The target was a bacterial DUF488 domain-containing protein.

Target sequence: MIEVCIKRVYDGVSENDGMRILVDKLWPRGLKKENVPCDLWAKAVTPTPDLRKMFHEDPENNWTSFAAAYREELKASADLKALAQQIKAENPQRVTLLYAFKNKIRNHAVVLQEELQKLLQDA

Starting binder sequence: QSEAERLALLYELFNIAFRAGRGEEFLARLKEAAKRDPFFAEQLPMMRFRLRRLKREEAKRRKQ

Structure prediction before any mutation:
Amino acid sequence: MIEVCIKRVYDGVSENDGMRILVDKLWPRGLKKENVPCDLWAKAVTPTPDLRKMFHEDPENNWTSFAAAYREELKASADLKALAQQIKAENPQRVTLLYAFKNKIRNHAVVLQEELQKLLQDA
Amino acid sequence: QSEAERLALLYELFNIAFRAGRGEEFLARLKEAAKRDPFFAEQLPMMRFRLRRLKREEAKRRKQ
């Protein structure tokens, strides 16, 4: 079974990370594209612009509503299903989703991790 | 054809080339295509990282 993990993109590369997937809409500040530490940049599964704006206006107070809305976007996402099939074709032991947001507990990658894990288990 | 479908196809073609021992050849052709198509230019750094990772993993398996 493929394990889905999350990690801040700035926290280094481990040999145990497996397939590394950047899941931010914007390129992380301070990283040059020639030195990118990821296998894939999956922009299409990131939150919509309006939802991202809502979250960042007040991340602490907007987390619960953001997470619920993003989960619904993901459940309806053909792009997430395509990503899951791409991951299954490589069949890594682990996928590590990379994000730049500073809060390691309340970020969009937590929600994406949960929904992607479900899709990888359903096959 | 959606961007996600284009990405999935690109990565599938890469995997086929890599398994055939032609990963470097694929990357060289992608580099040429990137000169004319921003889609491929955006993917080139990730494919370079991916090729290096897969080669390291393959080398570890061969030592066993």
């Amino acid at each position: 079974m493929i394990e889905v993990c999350i990690k801040r993109v700035y926290d280094g590369v481990s040999e145990n990370d497996g397939m590394r997937i950047l899941v931010d809409k914007l390129w992380p500040r301070g990283l040059k594209k020639e030195n990118v530490p990821c296998d894939l940049w999956a922009k299409a599964v990131t939150p919509t612009p309006d939802l991202r704006k809502m979250f960042h206006e007040d991340p602490e107070n907007n987390w619960t509503s953001f997470a619920a809305a993003y989960r619904e976007e993901l459940k309806a996402s053909a792009d997430l299903k395509a990503l899951a099939q791409q991951i299954k074709a490589e069949n890594p032991q682990r996928v590590t989703l990379l994000y730049a947001f500073k809060n390691k507990i309340r970020n969009h990658a937590v929600v994406l991790q949960e929904e992607l894990q479900k899709l990888l288990q359903d096959a | 054809q959606s961007e996600a479908e284009r990405l999935a196809l690109l990565y599938e073609l890469f995997n086929i080339a890599f398994r055939a021992g032609r990963g470097e050849e694929f990357l060289a052709r992608l580099k040429e295509a990137a000169k004319r198509d921003p889609f491929f230019a955006e993917q080139l750094p990730m494919m370079r990282f991916r090729l290096r990772r897969l080669k390291r993993e393959e080398a570890k398996r061969r030592k066993q």

All structures were computed, and every binding outcome was a prediction drawn from the modelled interface rather than a measurement.

## Mutant A4Q/E42Q/F49L

The triple mutant A4Q/E42Q/F49L was predicted to bind far more weakly than the starting design, which was kept. Originally, binder A4 in helix 1 had rested against target D79. In helix 3, E42 had touched target W41 and formed a salt bridge with K43, while F49 had covered target R20, P37, C38 and D39. The mutant could not be placed reliably on the target, and the loss could not be assigned to any one mutation.

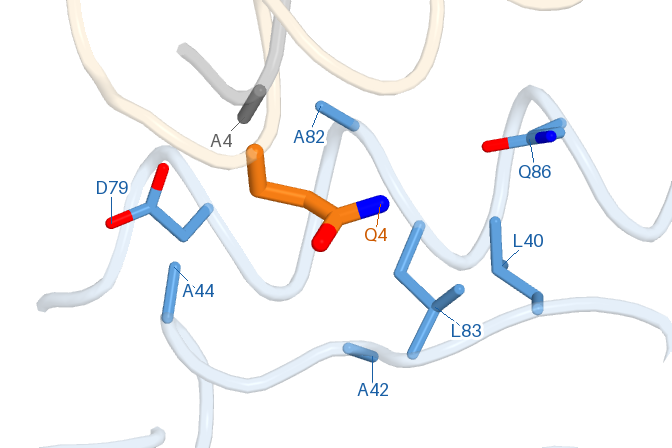
Binder mutation A4Q, with the old side chain in gray, the new one in orange and target residues, including A44, D79 and Q86, in blue. The close-ups each come from a single predicted structure, whose polar contacts are dashed; the text follows the consensus of the predictions, so the two can differ.

## Mutant Y11L

Y11L, in helix 1, was expected to reduce affinity and was not retained. The tyrosine had lain against target D39, L40 and Q86 and hydrogen-bonded to the D39 backbone. Leucine, shorter and without a hydroxyl, still reached L40 and Q86 but lost D39. New contacts from binder E3 to target K43 and A44 apparently did not compensate.

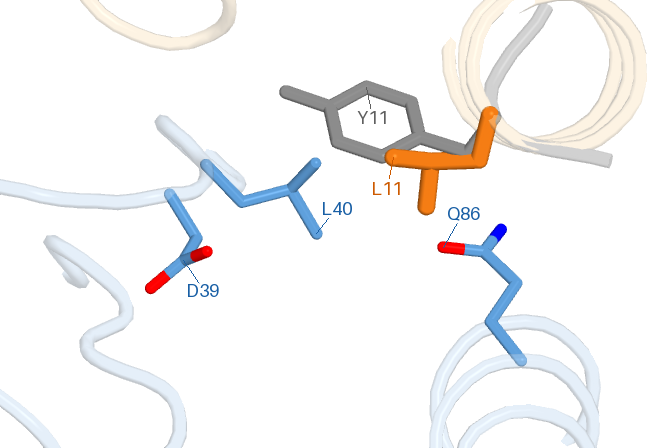
Binder mutation Y11L beside target D39, L40 and Q86.

## Mutant Y11E/M46R/R53L

The calculation strongly disfavored Y11E/M46R/R53L, and the starting design stood. Binder M46, in helix 3, had occupied a largely hydrophobic patch formed by target W27, V36 and C38 through W41, while binder Y11 and R53 had both made polar contacts with target D39. Placing a charge in that patch while removing partners of D39 was plausibly costly, but there was no dependable model of the complex to confirm this.

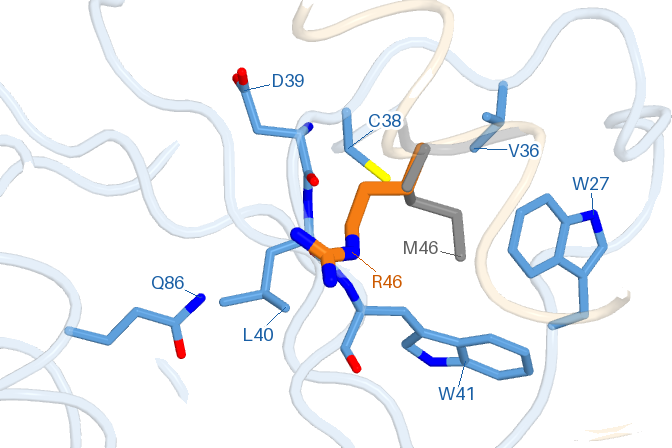
Binder mutation M46R, laid onto the earlier design's pose, among target residues including W27, V36, L40 and W41.

## Mutant E42Q

On its own, E42Q was predicted to diminish binding, so the glutamate stayed. Glutamine remained against target W41 but replaced the salt bridge to target K43 with a hydrogen bond, and binder M46 lost contact with target W27. Because the two side chains are similar in size, the result suggested that the negative charge facing K43 mattered.

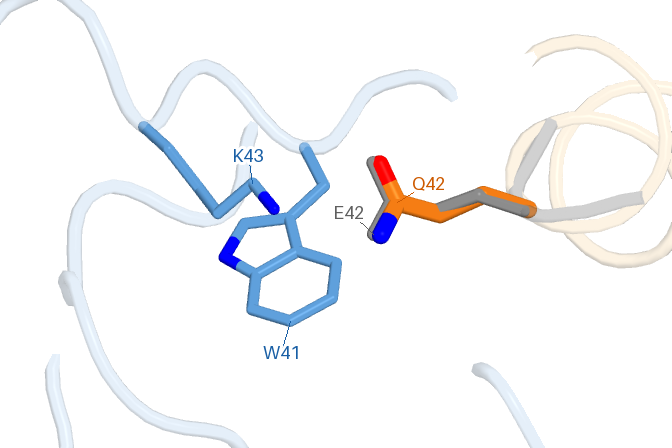
Binder mutation E42Q with target W41 and K43.

## Mutant M46F

The M46F mutant was predicted to bind more tightly and became the best design so far. Phenylalanine met the same target residues as methionine had: W27, V36, C38, D39, L40 and W41. Nearby, binder P45 gained contact with target V36, and binder R53 with target M19. A rigid aromatic ring probably filled this tryptophan-flanked patch more completely than the flexible methionine.

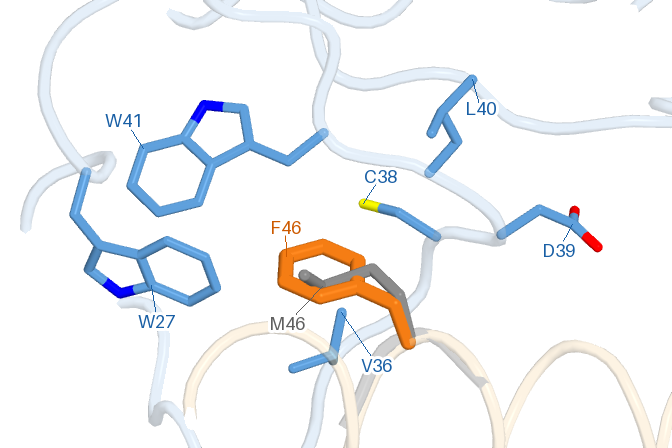
Binder mutation M46F among target W27, V36, C38, D39, L40 and W41.

## Mutant F46W

F46W was predicted to destabilize the complex severely, and F46 was kept. Whereas phenylalanine had settled against target W27, V36 and W41, the tryptophan mutant yielded no trustworthy bound arrangement. The likeliest reading was that the site had a size limit, accommodating methionine or a phenyl ring but not the bulkier indole.

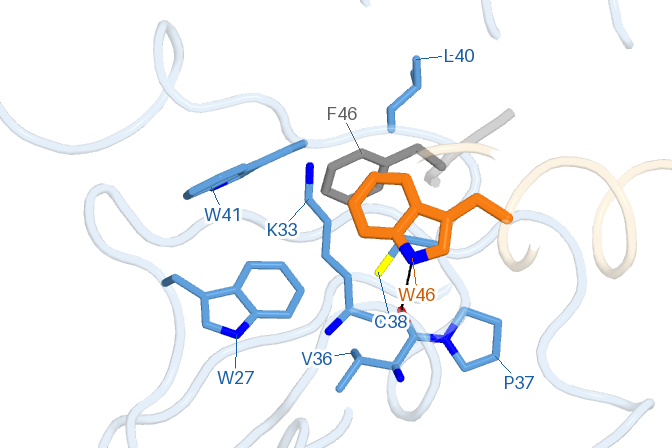
Binder mutation F46W with target residues including W27, K33, V36 and W41.

## Mutant R53Y

R53Y, in helix 3, was expected to reduce affinity sharply and was discarded. Tyrosine preserved the arginine's contacts with target G18, M19 and D39, but could not form its salt bridges to D39 and E90. Binder Y11 also lost touch with target Q86. With the local packing retained, the missing positive charge between these acidic residues was the most plausible cause.

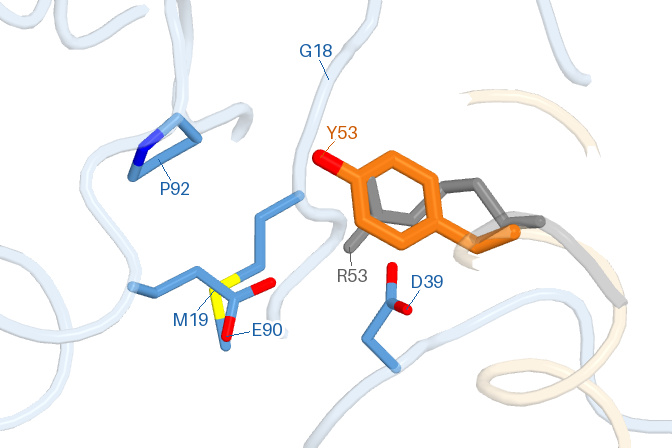
Binder mutation R53Y near target G18, M19, D39 and E90.

## Mutant R50T

The calculation favored R50T, which joined M46F in the best design so far. This helix 3 arginine had formed salt bridges with target D39 and E90, whereas threonine hydrogen-bonded to D39. Elsewhere, binder R19 gained a hydrogen bond to the backbone of target A89, although binder Y11 and E42 lost some packing and binder E57 came near the like-charged target E90. The contacts did not readily explain the gain. Possibly R53 already satisfied both carboxylates, making a compact polar neighbor more suitable than another arginine.

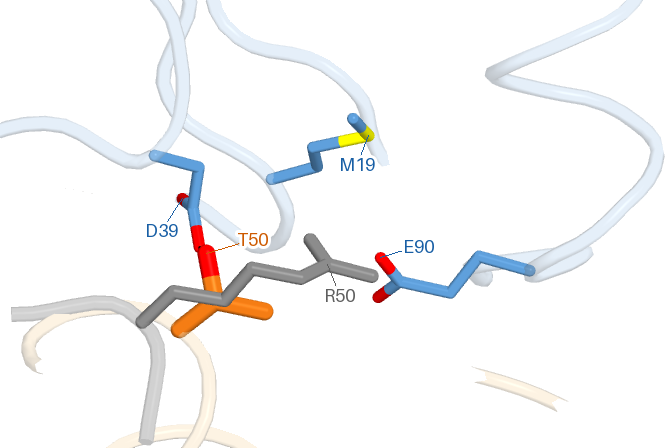
Binder mutation R50T beside target M19, D39 and E90.

## Mutant L7I

L7I, in helix 1, was predicted to boost binding and was carried forward with M46F and R50T. Leucine had leaned on target L40, which isoleucine only grazed, and binder A4 eased away from target D79. These reduced contacts did not account for the improvement. The β-branched side chain may have altered how the helix sat, but this remained conjecture.

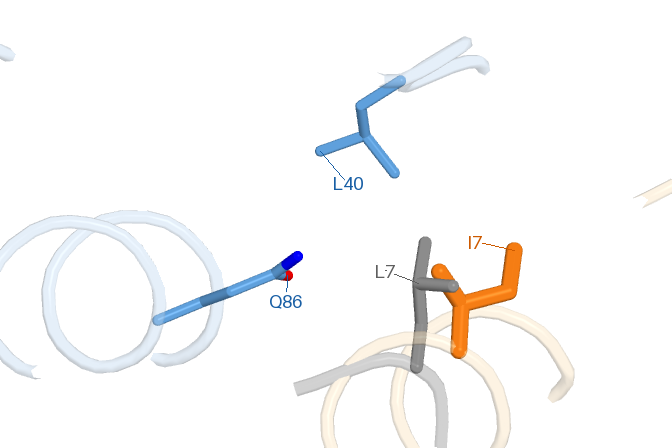
Binder mutation L7I with target L40 and Q86.

## Mutant T50R

The reversion T50R was predicted to bind more weakly than the best design so far, so threonine remained. Arginine recovered its salt bridges to target D39 and E90 in place of the threonine's hydrogen bond, and binder Y11 and R48 gained contacts, while binder R56 lost its pairing with target E15. The result agreed with the earlier comparison at this position and suggested that added salt bridges need not improve an interface.

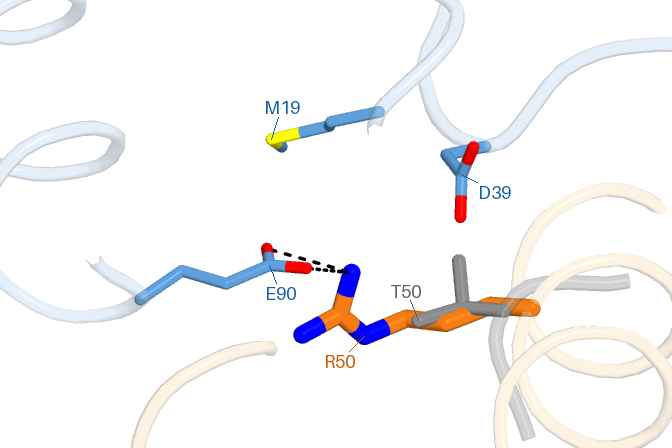
Binder mutation T50R beside target M19, D39 and E90.

## Mutant F49S

F49S was predicted to destabilize the complex and was set aside. From helix 3, the phenyl ring had spanned target R20, V36, P37, C38 and D39. Serine reached only P37 and C38, hydrogen-bonding to the backbone of the latter, and binder P45 and F46 both lost contact with target V36. New hydrogen bonds, here and elsewhere, seemed a poor exchange for broad aromatic coverage of this loop.

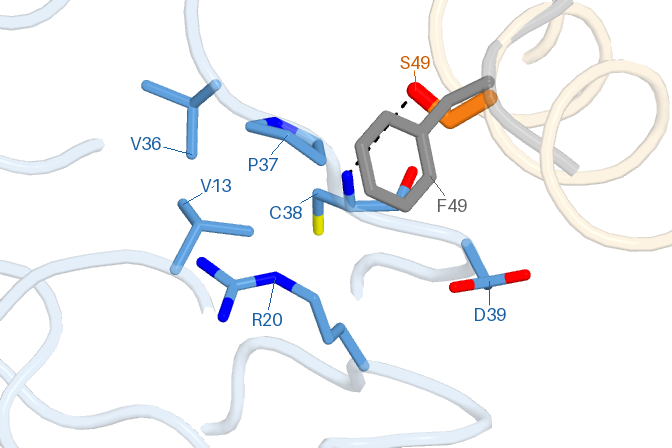
Binder mutation F49S with target R20 and the loop from V36 to D39.

## Mutant A8L/N15I/F49L

Together, A8L/N15I/F49L were expected to reduce affinity greatly, and the combination was dropped. In helix 1, binder A8 had sat against target Q86 and binder N15 had only brushed target E90, while F49 had covered the target loop around P37. No reliable complex emerged for comparison. F49L had also been part of the strongly disfavored A4Q/E42Q/F49L, which cast suspicion on it, but crowding by the larger residue at position 8 was also possible.

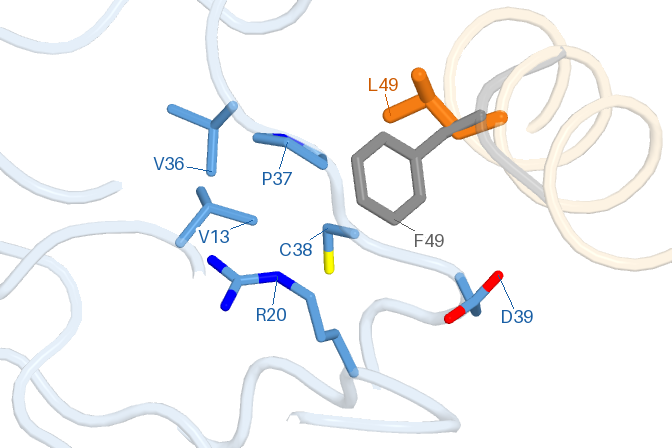
Binder mutation F49L with target R20 and the loop from V36 to D39.

## Mutant K60R

K60R left predicted binding essentially unchanged and was not adopted at this step. Near the end of helix 3, arginine formed a salt bridge with target E15 just as lysine had, while binder R56 lost its own bridge to that residue. Either positive side chain appeared adequate here.

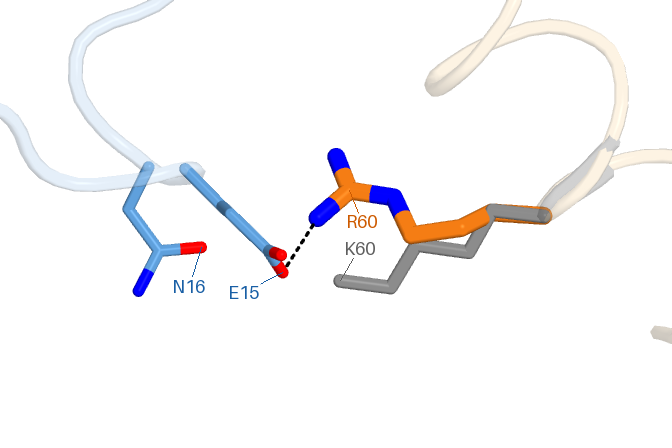
Binder mutation K60R near target E15 and N16.

## Mutant A4S

The calculation was indifferent to A4S, and the best design so far stayed as it was. Alanine had made only glancing contact with target A44 and D79, whereas serine rested against D79 and hydrogen-bonded to it. A bond at the edge of an interface may gain little over those both groups would otherwise make with water.

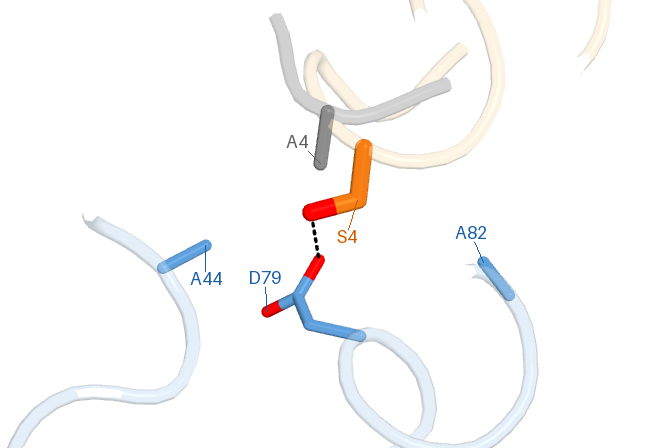
Binder mutation A4S with target A44, D79 and A82.

## Mutant R56K

The R56K mutant was predicted to bind about as tightly as the best design so far and was not taken forward. The helix 3 arginine had lain against target E15 in a salt bridge, whereas lysine scarcely reached it. That bridge seemed dispensable, perhaps because binder K60 already paired with E15.

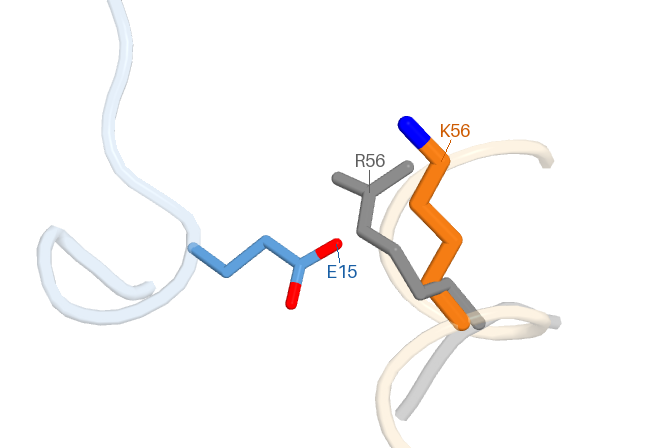
Binder mutation R56K beside target E15.

## Mutant A4S/N15I/K60R

The combination A4S/N15I/K60R was expected to enhance affinity, and all three mutations were retained. Binder S4 hydrogen-bonded to target D79, R60 kept the salt bridge to target E15, and I15 packed against target E90, which asparagine had hardly touched. Binder Y11 moved its hydrogen bond from the target's D39 backbone to E90 and gained contact with target M19. Binder E12 also met target A89, while R56 lost its salt bridge. Since A4S and K60R had each been neutral, N15I was the likeliest contributor, but it was never tested alone and a joint effect could not be excluded.

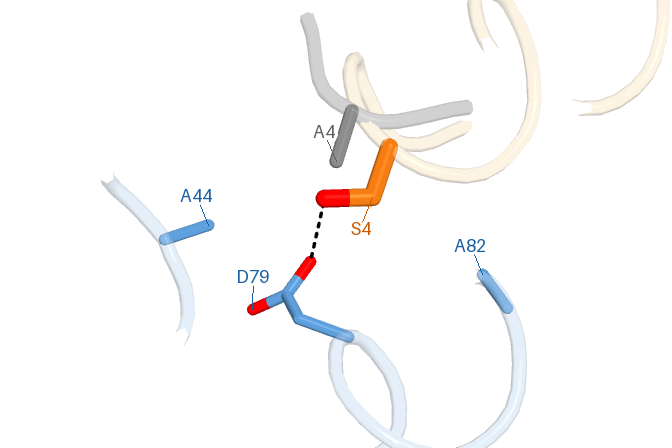
Binder mutation A4S, within A4S/N15I/K60R, with target A44, D79 and A82.

## The resulting design and the target's preferences

The best design overall carried A4S/L7I/N15I/M46F/R50T/K60R. Its interface was modelled with confidence, and it was predicted to bind far more tightly than the starting design.

Final binder sequence: QSESERIALLYELFIIAFRAGRGEEFLARLKEAAKRDPFFAEQLPFMRFTLRRLKREEARRRKQ

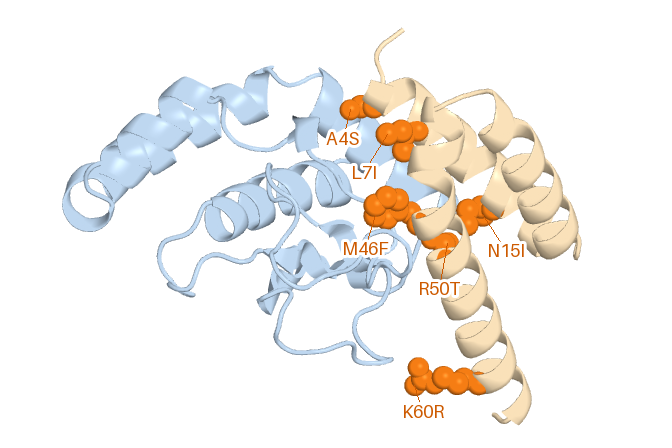
The whole final complex, with the target in pale blue, the binder in pale orange and side chains that differ from the start as orange spheres.

The predictions favored a binder whose helix 3 presented an aromatic center flanked by complementary charges. Phenylalanine was the best residue tried at binder position 46, against target W27, V36 and W41, where methionine was inferior and tryptophan apparently too large. Phenylalanine was also preferred to serine at position 49, over target R20 and the P37 loop. Around this center, the calculation favored glutamate at 42 opposite target K43, arginine at 53 between target D39 and E90, and a small polar threonine at 50. Either lysine or arginine served at positions 56 and 60, near target E15.

On helix 1, the predictions favored tyrosine at 11, able both to pack and to hydrogen-bond, and isoleucine at 7, for reasons the contacts left unclear. Isoleucine at 15, against target E90, was supported only in company with S4 and R60. The changes to avoid were overfilling position 46, shrinking 49 to a small polar residue, neutralizing 42 or 53, replacing Y11 with leucine and restoring arginine at 50. A charge at 46 and leucine at 49 also warranted caution, although each was disfavored only alongside other mutations.